User: The target is UPF0102 protein KC503_33610, from Myxococcia.

Target sequence: MPADGPSTHERGRRGEQIAVDLLRQSGYRIVERNYRWAGGEIDIIAAEGDTLCFVEVRTRQDDERGDPLETVSAHKQRQIVRAARLYLADHDVGDSYVRFDVVGIVYEPEPRAVLIRGAFDAPSNW

Starting minibinder sequence: SAMREFLRMFKEVKNDAQLLALKEKLYAMLAGMSEEEREAFQEQFEALFGEDVPDEGMSPEEKMIKRYIKRIRYVIQAFVQ

Predicted starting complex, target first:
């Protein structure tokens, strides 16, 4: 194990920045980062063309429980959806499509990130 | 009733700033309700505003009102989950 790795807070900042760089390279425009409201949060809000994307950033080292590319838990999906609804209440996004994306980050053997478009669906009554 | 209070305020909304002010008041009203009261409020709201009328033939004002209703629906939905 590395003897002097960065703190958990510093690793979170790195993971988010890696995700931002990947999103920009993928043609996204970053709209907002670290949106928080009423106990919900969204790591990154970004636009891809006419689609407004709510992006969750996941890393194995932060969680230690599993593959960051696995499906987001139902509980976490509900938290993300709640925060997204409050964002949309505050912002007139016109006829934009809405999508929920994930960026999974794996640090070993080398840092790499994978973008999953449409990682989970909006609720049917959205 | 909470629905009457909301309708009275919504009638006065003519721009985005007024909608955001209403959203804050609605947030406070919903936060003070029980789960059962929130569900009843949502049911009443959808009984009044739930029909999805296609945009064709709508004036700019009608489209604006439709978007305001959609944004208010988001607030209500955030409290019912």
């Amino acid at each position: 194990m590395p003897a002097d790795g960065p703190s958990t807070h510093e690793r979170g900042r790195r993971g988010e920045q890696i995700a931002v760089d990947l999103l920009r390279q993928s043609g996204y425009r970053i709209v907002e980062r670290n949106y928080r409201w009423a106990g919900g949060e969204i790591d990154i809000i970004a636009a891809e063309g006419d689609t407004l994307c709510f992006v969750e950033v996941r890393t194995r080292q932060d969680d230690e429980r599993g593959d960051p590319l696995e499906t987001v838990s139902a509980h976490k999906q509900r938290q993300i959806v709640r925060a997204a609804r409050l964002y949309l209440a505050d912002h007139d996004v016109g006829d934009s499509y809405v999508r929920f994306d994930v960026v999974g980050i794996v640090y070993e053997p080398e840092p790499r990130a994978v973008l999953i478009r449409g990682a989970f669906d909006a609720p049917s009554n959205w | 009733s909470a629905m009457r209070e909301f309708l009275r305020m919504f009638k006065e909304v003519k721009n985005d700033a007024q909608l955001l002010a209403l959203k804050e008041k609605l947030y406070a009203m919903l936060a003070g309700m029980s789960e059962e009261e929130r569900e009843a409020f949502q049911e009443q709201f959808e009984a009044l505003f739930g029909e999805d009328v296609p945009d064709e033939g709508m004036s700019p004002e009608e489209k604006m009102i439709k978007r305001y209703i959609k944004r208010i629906r988001y607030v209500i939905q955030a409290f019912v989950q």

Reply: Every structure and binding effect discussed here is predicted by computation, not measured.

User: Each step changes the template, meaning the best binder so far. Is binding tighter or looser after Tyr74Val/Gln81Glu?

Reply: Much looser, by prediction. The binder's Tyr74, in helix 4, rests against target Arg85, Leu88, Ala89 and Trp126, and its terminal Gln81 lies against Arg85. The variant has no reliable placement on the target. Valine is probably too small to replace the ring, though either change could contribute.

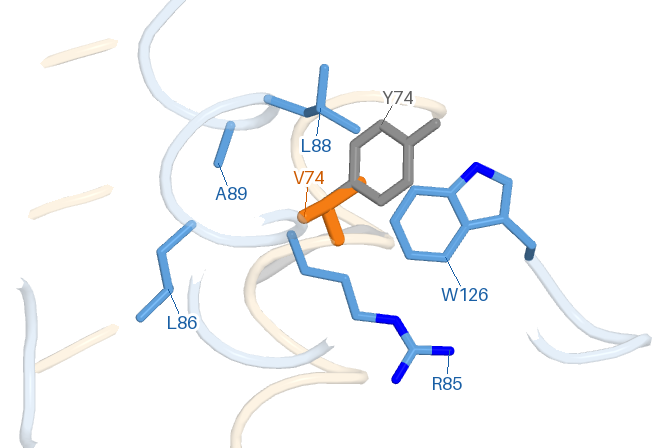
Tyr74Val overlaid on the template's pose near target Arg85, Leu88, Ala89 and Trp126, with the old side chain gray, the new one orange and target residues blue. Here and below, any dashes link polar atoms that lie close in one sampled model; the text follows the consensus of the predictions, so the two can differ.

User: Tell me plainly whether Arg67Glu helps or harms binding.

Reply: It harms predicted binding greatly. Arg67, in the binder's helix 4, forms a salt bridge with target Asp92. Glutamate would turn that attraction into repulsion, which may be why no convincing complex emerges.

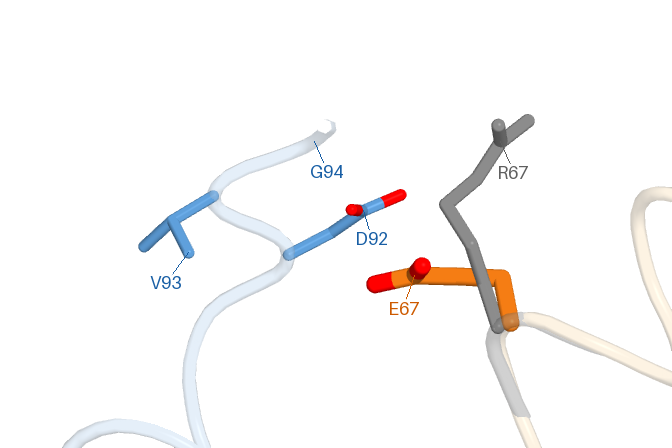
Arg67Glu overlaid on the template's pose, with target Asp92, Val93 and Gly94.

User: Is the Arg71Met/Val75Leu variant worse at binding than the template?

Reply: Yes, it is predicted to be worse. In helix 4, the binder's Arg71 hydrogen-bonds to the backbone of target Ala89 and Asp90 and lies against Ala89, His91 and Asp92, while Val75 only grazes Ala89. Methionine's side chain cannot donate those bonds, a likely cost, but the variant's placement is uncertain and neither change is isolated.

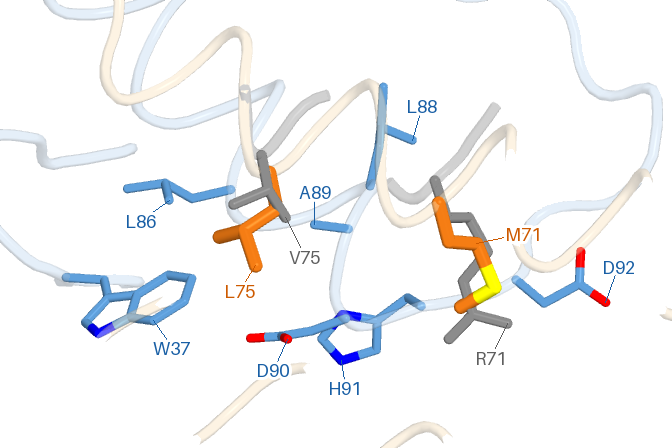
Arg71Met/Val75Leu near target Ala89, Asp90, His91 and Asp92.

User: Is Tyr74Gly worth pursuing for binding?

Reply: No, its computed binding is far worse, with no dependable bound arrangement. Glycine removes the ring that covers target Arg85, Leu88, Ala89 and Trp126, and may also destabilize the helix. This single change suggests the binder's Tyr74 matters in its own right.

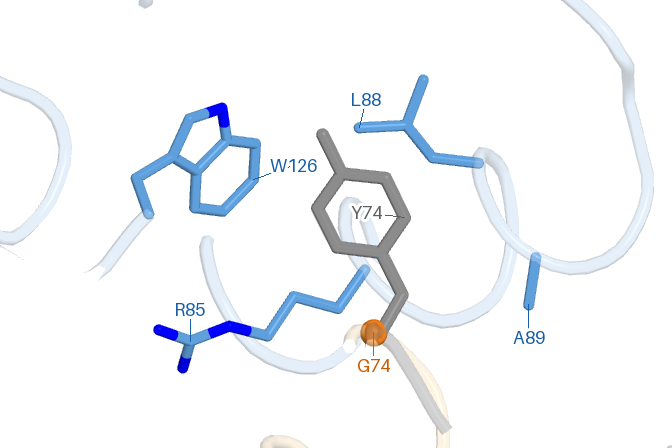
Tyr74Gly overlaid on the template's pose, with target Arg85, Leu88, Ala89 and Trp126.

User: If Arg71Tyr goes into the binder, is the complex more or less stable?

Reply: Far less stable, as modelled, and no clear fit is found. A rigid aromatic ring probably cannot reproduce arginine's hydrogen bonds to the target backbone at Ala89 and Asp90, and it brings no positive charge to this acidic patch.

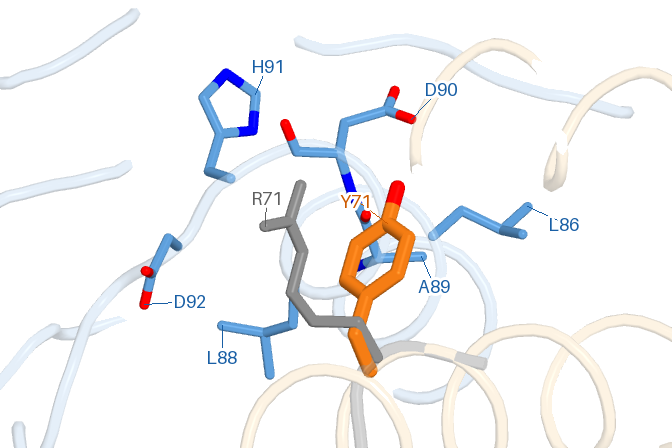
Arg71Tyr overlaid on the template's pose, with target Ala89, Asp90, His91 and Asp92.

User: Tighter or looser after Glu24Tyr/Tyr74Lys?

Reply: Much looser, the prediction says. The binder's Glu24, in helix 2, has no lasting target contact, so suspicion falls on losing Tyr74 again. Lysine lacks the broad ring and would put a positive charge beside target Arg85, although there is no trustworthy pose to confirm that.

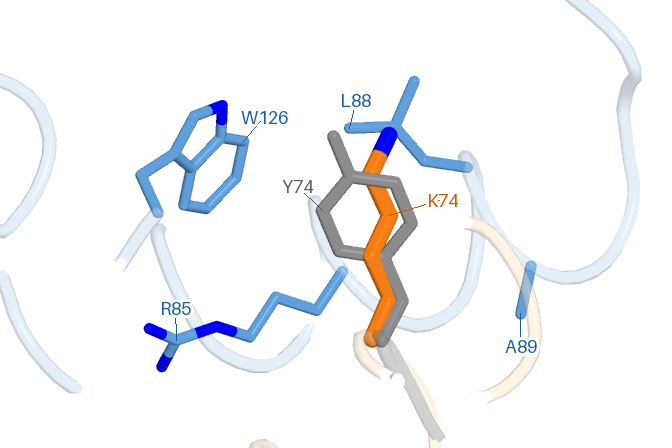
Tyr74Lys overlaid on the template's pose, with target Arg85, Leu88, Ala89 and Trp126.

User: Does Tyr27Lys/Arg71Met help or harm binding?

Reply: It does major harm to predicted binding. The binder gives up Tyr27, which reaches from helix 2 to target Trp37 and Leu86, along with the hydrogen-bonding side chain of Arg71. The variant cannot be placed with confidence, and the two effects cannot be separated here.

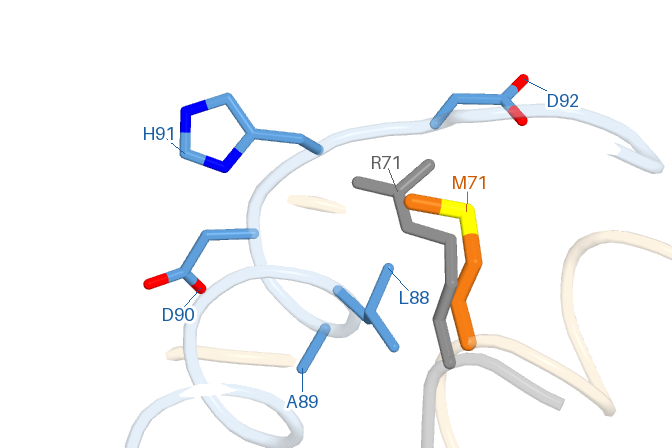
Arg71Met near target Ala89, Asp90, His91 and Asp92.

User: Does Leu20Phe/Gln81Met bind worse than the template?

Reply: Yes, it is expected to bind worse. The binder's Leu20, in helix 2, sits against target Asp90, and its Gln81 against target Arg85. Phenylalanine may be too bulky, or methionine a poor partner for arginine, but with the new pose unresolved the cause stays open.

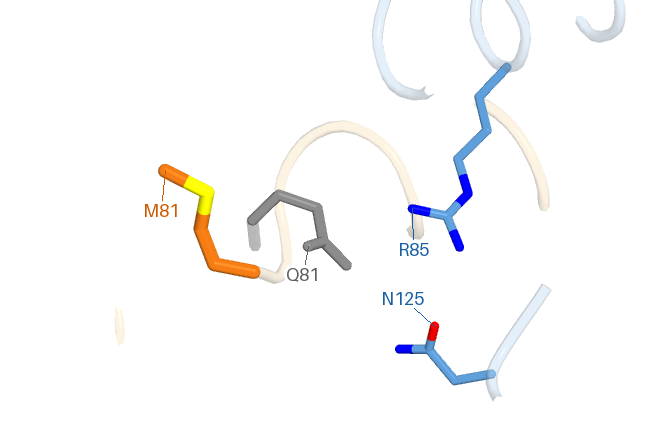
Gln81Met near target Arg85 and Asn125.

User: Is the Lys23Leu/Gln81Tyr variant worth pursuing?

Reply: Yes, it is predicted to bind better, and it becomes the template. In helix 2, the binder's Lys23 touches target Ala89 and forms a salt bridge with Asp90, whereas leucine keeps only the Ala89 contact. At the binder's end, Tyr81 leans on target Asn125, where glutamine meets Arg85. Better packing may outweigh the lost salt bridge, but neither change can take the credit alone.

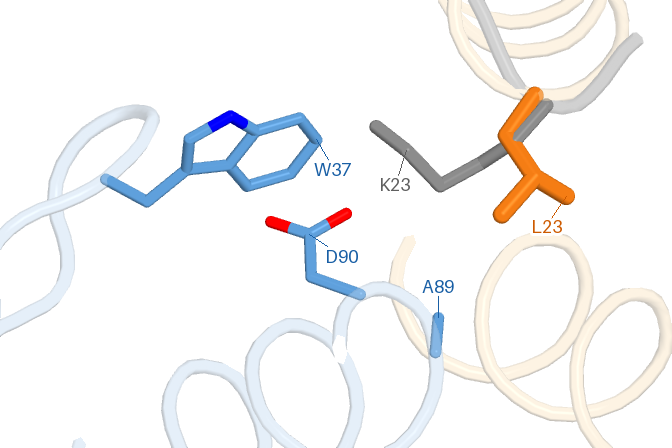
Lys23Leu near target Trp37, Ala89 and Asp90.

User: With Leu23Asp in the binder, would the complex be more or less stable?

Reply: Much less stable in the prediction, with no well-defined pose. Aspartate replaces a nonpolar partner for target Ala89 with a negative charge near Asp90. Since both lysine and leucine are accommodated here, repulsion is a plausible cause.

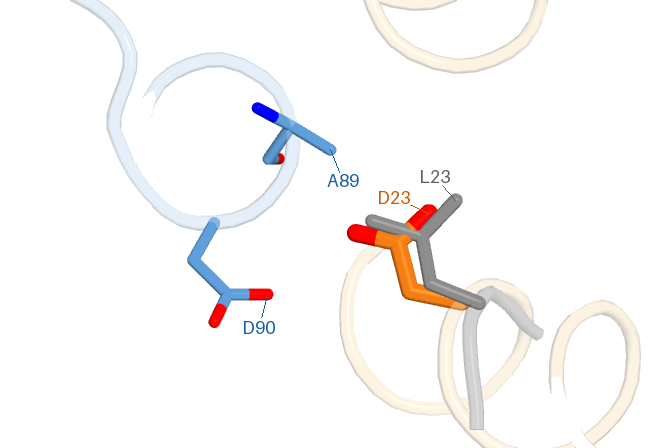
Leu23Asp overlaid on the template's pose, with target Ala89 and Asp90.

User: Is binding tighter or looser after Glu36Ala/Gln77Lys?

Reply: Looser, as computed. Binder position 36, in helix 3, has no consistent target contact either way. Gln77, in helix 4, lies against target Arg85 and hydrogen-bonds to it and to the Asn125 backbone. Lys77 still touches Arg85, bonding to it through its own backbone, and bonds to the backbone of target Asn125 and Trp126. Meanwhile the binder's Tyr27 loses target Trp37. That loss, or the positive charge beside Arg85, may be responsible.

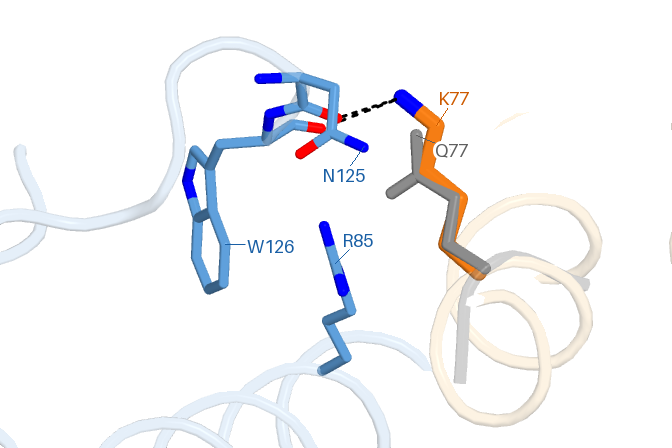
Gln77Lys near target Arg85, Asn125 and Trp126.

User: Plainly, does Ala78Tyr/Phe79Gln help or harm?

Reply: It harms modelled binding severely. In helix 4, the binder's Ala78 nestles against target Leu86 and its backbone hydrogen-bonds to Arg82, which the binder's Phe79 only brushes. No credible complex appears for the variant. Tyrosine may not fit in alanine's space, and losing phenylalanine could disturb the binder's own packing.

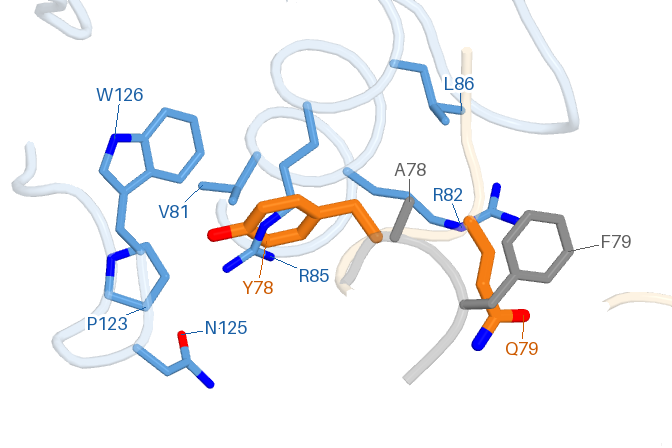
Ala78Tyr/Phe79Gln overlaid on the template's pose, with target Arg82, Arg85 and Leu86.

User: Is Val75Tyr/Gln77Tyr worse at binding than the template?

Reply: Yes, predicted binding is weaker. The binder's Tyr75 reaches target Leu86 and Ala89, where valine hardly makes contact. Tyr77 lies against target Arg85 and Asn125 but lacks glutamine's hydrogen bonds to them, and the binder's Tyr27 again loses Trp37. The added packing apparently does not repay those losses.

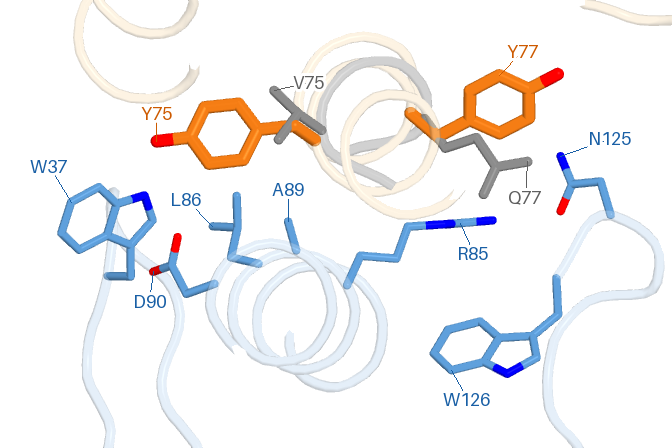
Val75Tyr/Gln77Tyr near target Arg85, Leu86, Ala89 and Asn125.

User: Is Tyr27Val/Arg71Thr worth pursuing for binding?

Reply: No, it is expected to bind far worse, and its position on the target is unclear. The binder loses the ring that meets target Trp37, and threonine is probably too short to reach the target backbone at Ala89 and Asp90. That fits the other Arg71 replacements, though valine may contribute.

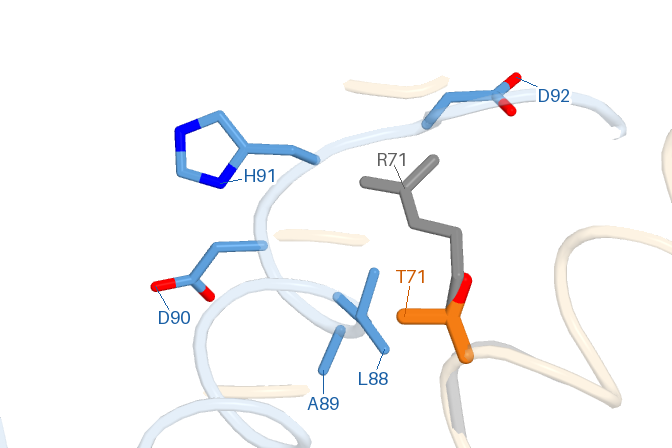
Arg71Thr overlaid on the template's pose, with target Ala89, Asp90 and Asp92.

User: Would Tyr81Asp make the complex more or less stable?

Reply: Less stable, by prediction. The ring's contact with target Asn125 disappears and aspartate finds no steady partner, although the binder's Ala78 gains contact with target Arg85. Packing seems more useful here than a negative charge, even with target arginines nearby.

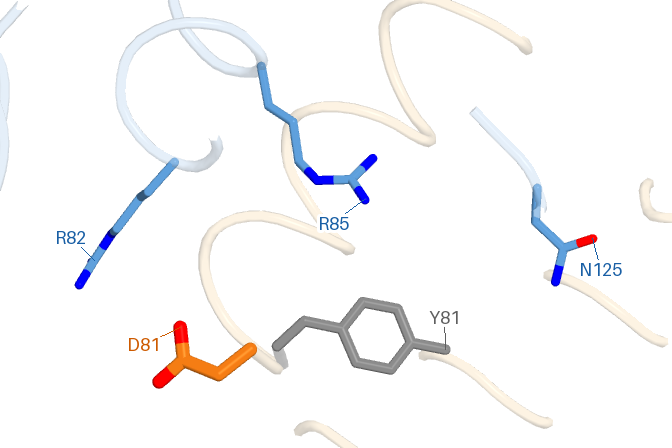
Tyr81Asp near target Arg82, Arg85 and Asn125.

User: Tighter or looser binding after Tyr27Ser?

Reply: Tighter, as modelled, so Ser27 joins the template. Serine scarcely reaches target Trp37, tyrosine's partner, but the binder's Leu23 and Val75 now pack against that tryptophan and Glu24 hydrogen-bonds to it. Elsewhere, the binder's Tyr74 loses target Trp126, and Gln77 its bond to the target's Asn125 backbone. Removing the ring may let neighboring residues close around Trp37.

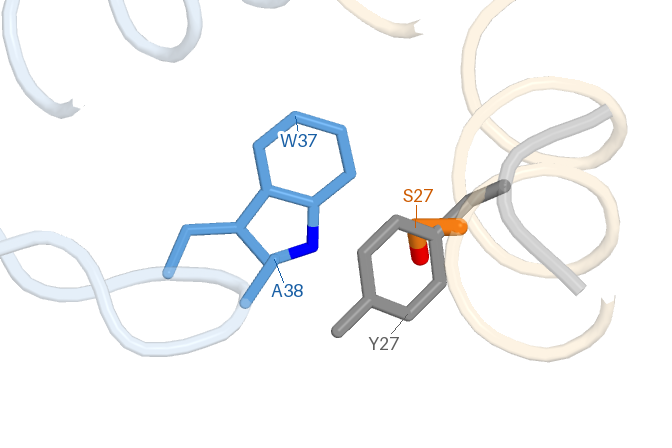
Tyr27Ser near target Trp37 and Ala38.

User: Tell me whether Ser27Lys/Met58Leu helps or harms binding.

Reply: It helps predicted binding, and both changes enter the template. The binder's Lys27 forms a salt bridge with target Asp90, while position 58, in a loop, has no steady target contact before or after. Tyr74 and Gln77 regain the contacts they just lost. In exchange, Leu23 and Glu24 leave target Trp37, Glu24 sits near the like-charged Asp90, and Arg71 loses its bond to that residue's backbone.

The salt bridge is the likeliest benefit, though it is not isolated. The earlier Tyr27Lys/Arg71Met result may therefore reflect losing Arg71, or the different template.

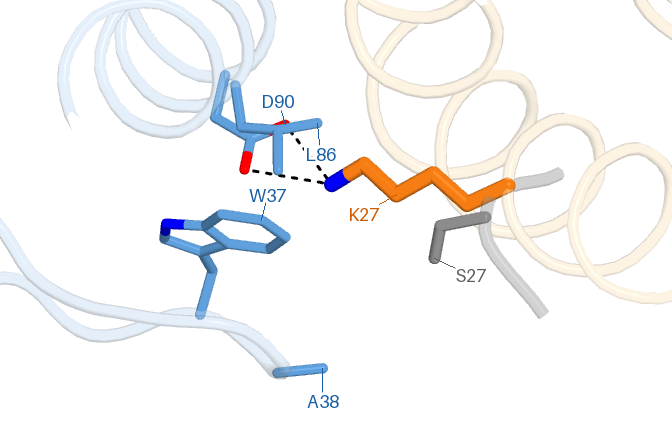
Ser27Lys near target Trp37, Leu86 and Asp90.

User: Is the Leu19Phe/Val53Ile variant worse at binding than the template?

Reply: No, their predicted binding is comparable, and the template stays. Neither binder position 19, in helix 2, nor 53, in a loop, holds a target contact before or after. The binder's Phe79 gains contact with target Trp37, with no evident benefit.

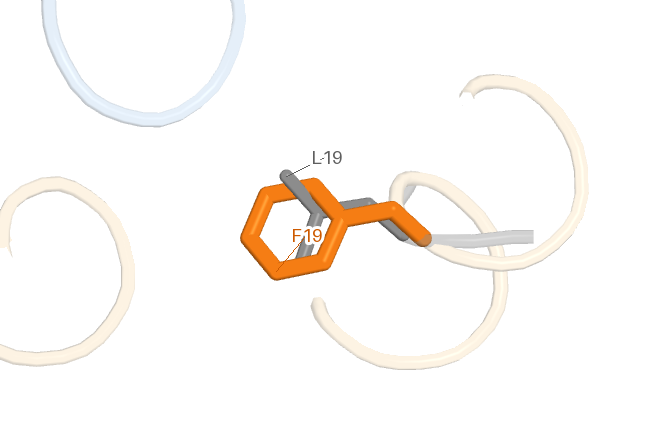
Leu19Phe, with no target residue close enough to draw.

User: Which design is best overall?

Reply: The one carrying Lys23Leu/Tyr27Lys/Met58Leu/Gln81Tyr relative to the start. It is predicted to bind far better than the starting design, with a confidently modelled interface.

Final sequence: SAMREFLRMFKEVKNDAQLLALLEKLKAMLAGMSEEEREAFQEQFEALFGEDVPDEGLSPEEKMIKRYIKRIRYVIQAFVY

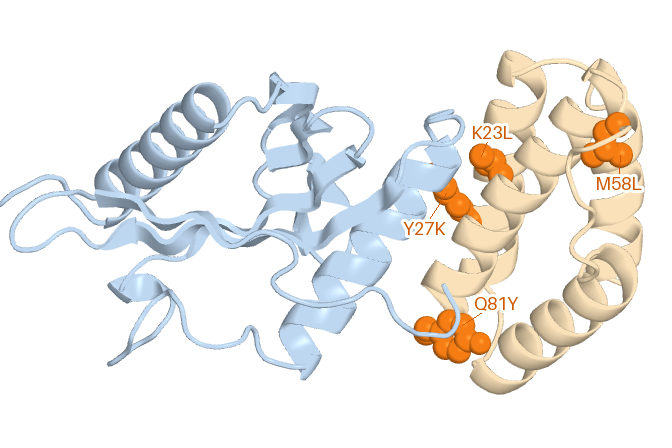
The final complex, with the target pale blue, the binder pale orange and side chains that differ from the start as orange spheres.

User: What does this target want from a binder?

Reply: The predictions favor a binder whose helix 4 covers the target from Arg82 to Asp92 and reaches Asn125 and Trp126. On that helix, they favor Arg67 for pairing with target Asp92, Arg71 for bonding to the Ala89 backbone, and the broad ring of Tyr74 across Arg85, Leu88, Ala89 and Trp126. A neutral, hydrogen-bonding Gln77 and a small Ala78 also appear preferred, though that evidence comes from paired changes. At the binder's end, Tyr81 suits target Asn125.

On helix 2, the favored combination is Leu20 against target Asp90, nonpolar Leu23 against Ala89, and positive Lys27 paired with Asp90. Even a small serine at 27 does better than tyrosine, so a contact is not always worth keeping.

The predictions argue against acidic residues at binder positions 23, 67 and 81, against replacing Arg71 or Tyr74, and, less certainly, against bulky rings at 20, 75, 77 and 78 or a positive charge beside target Arg85.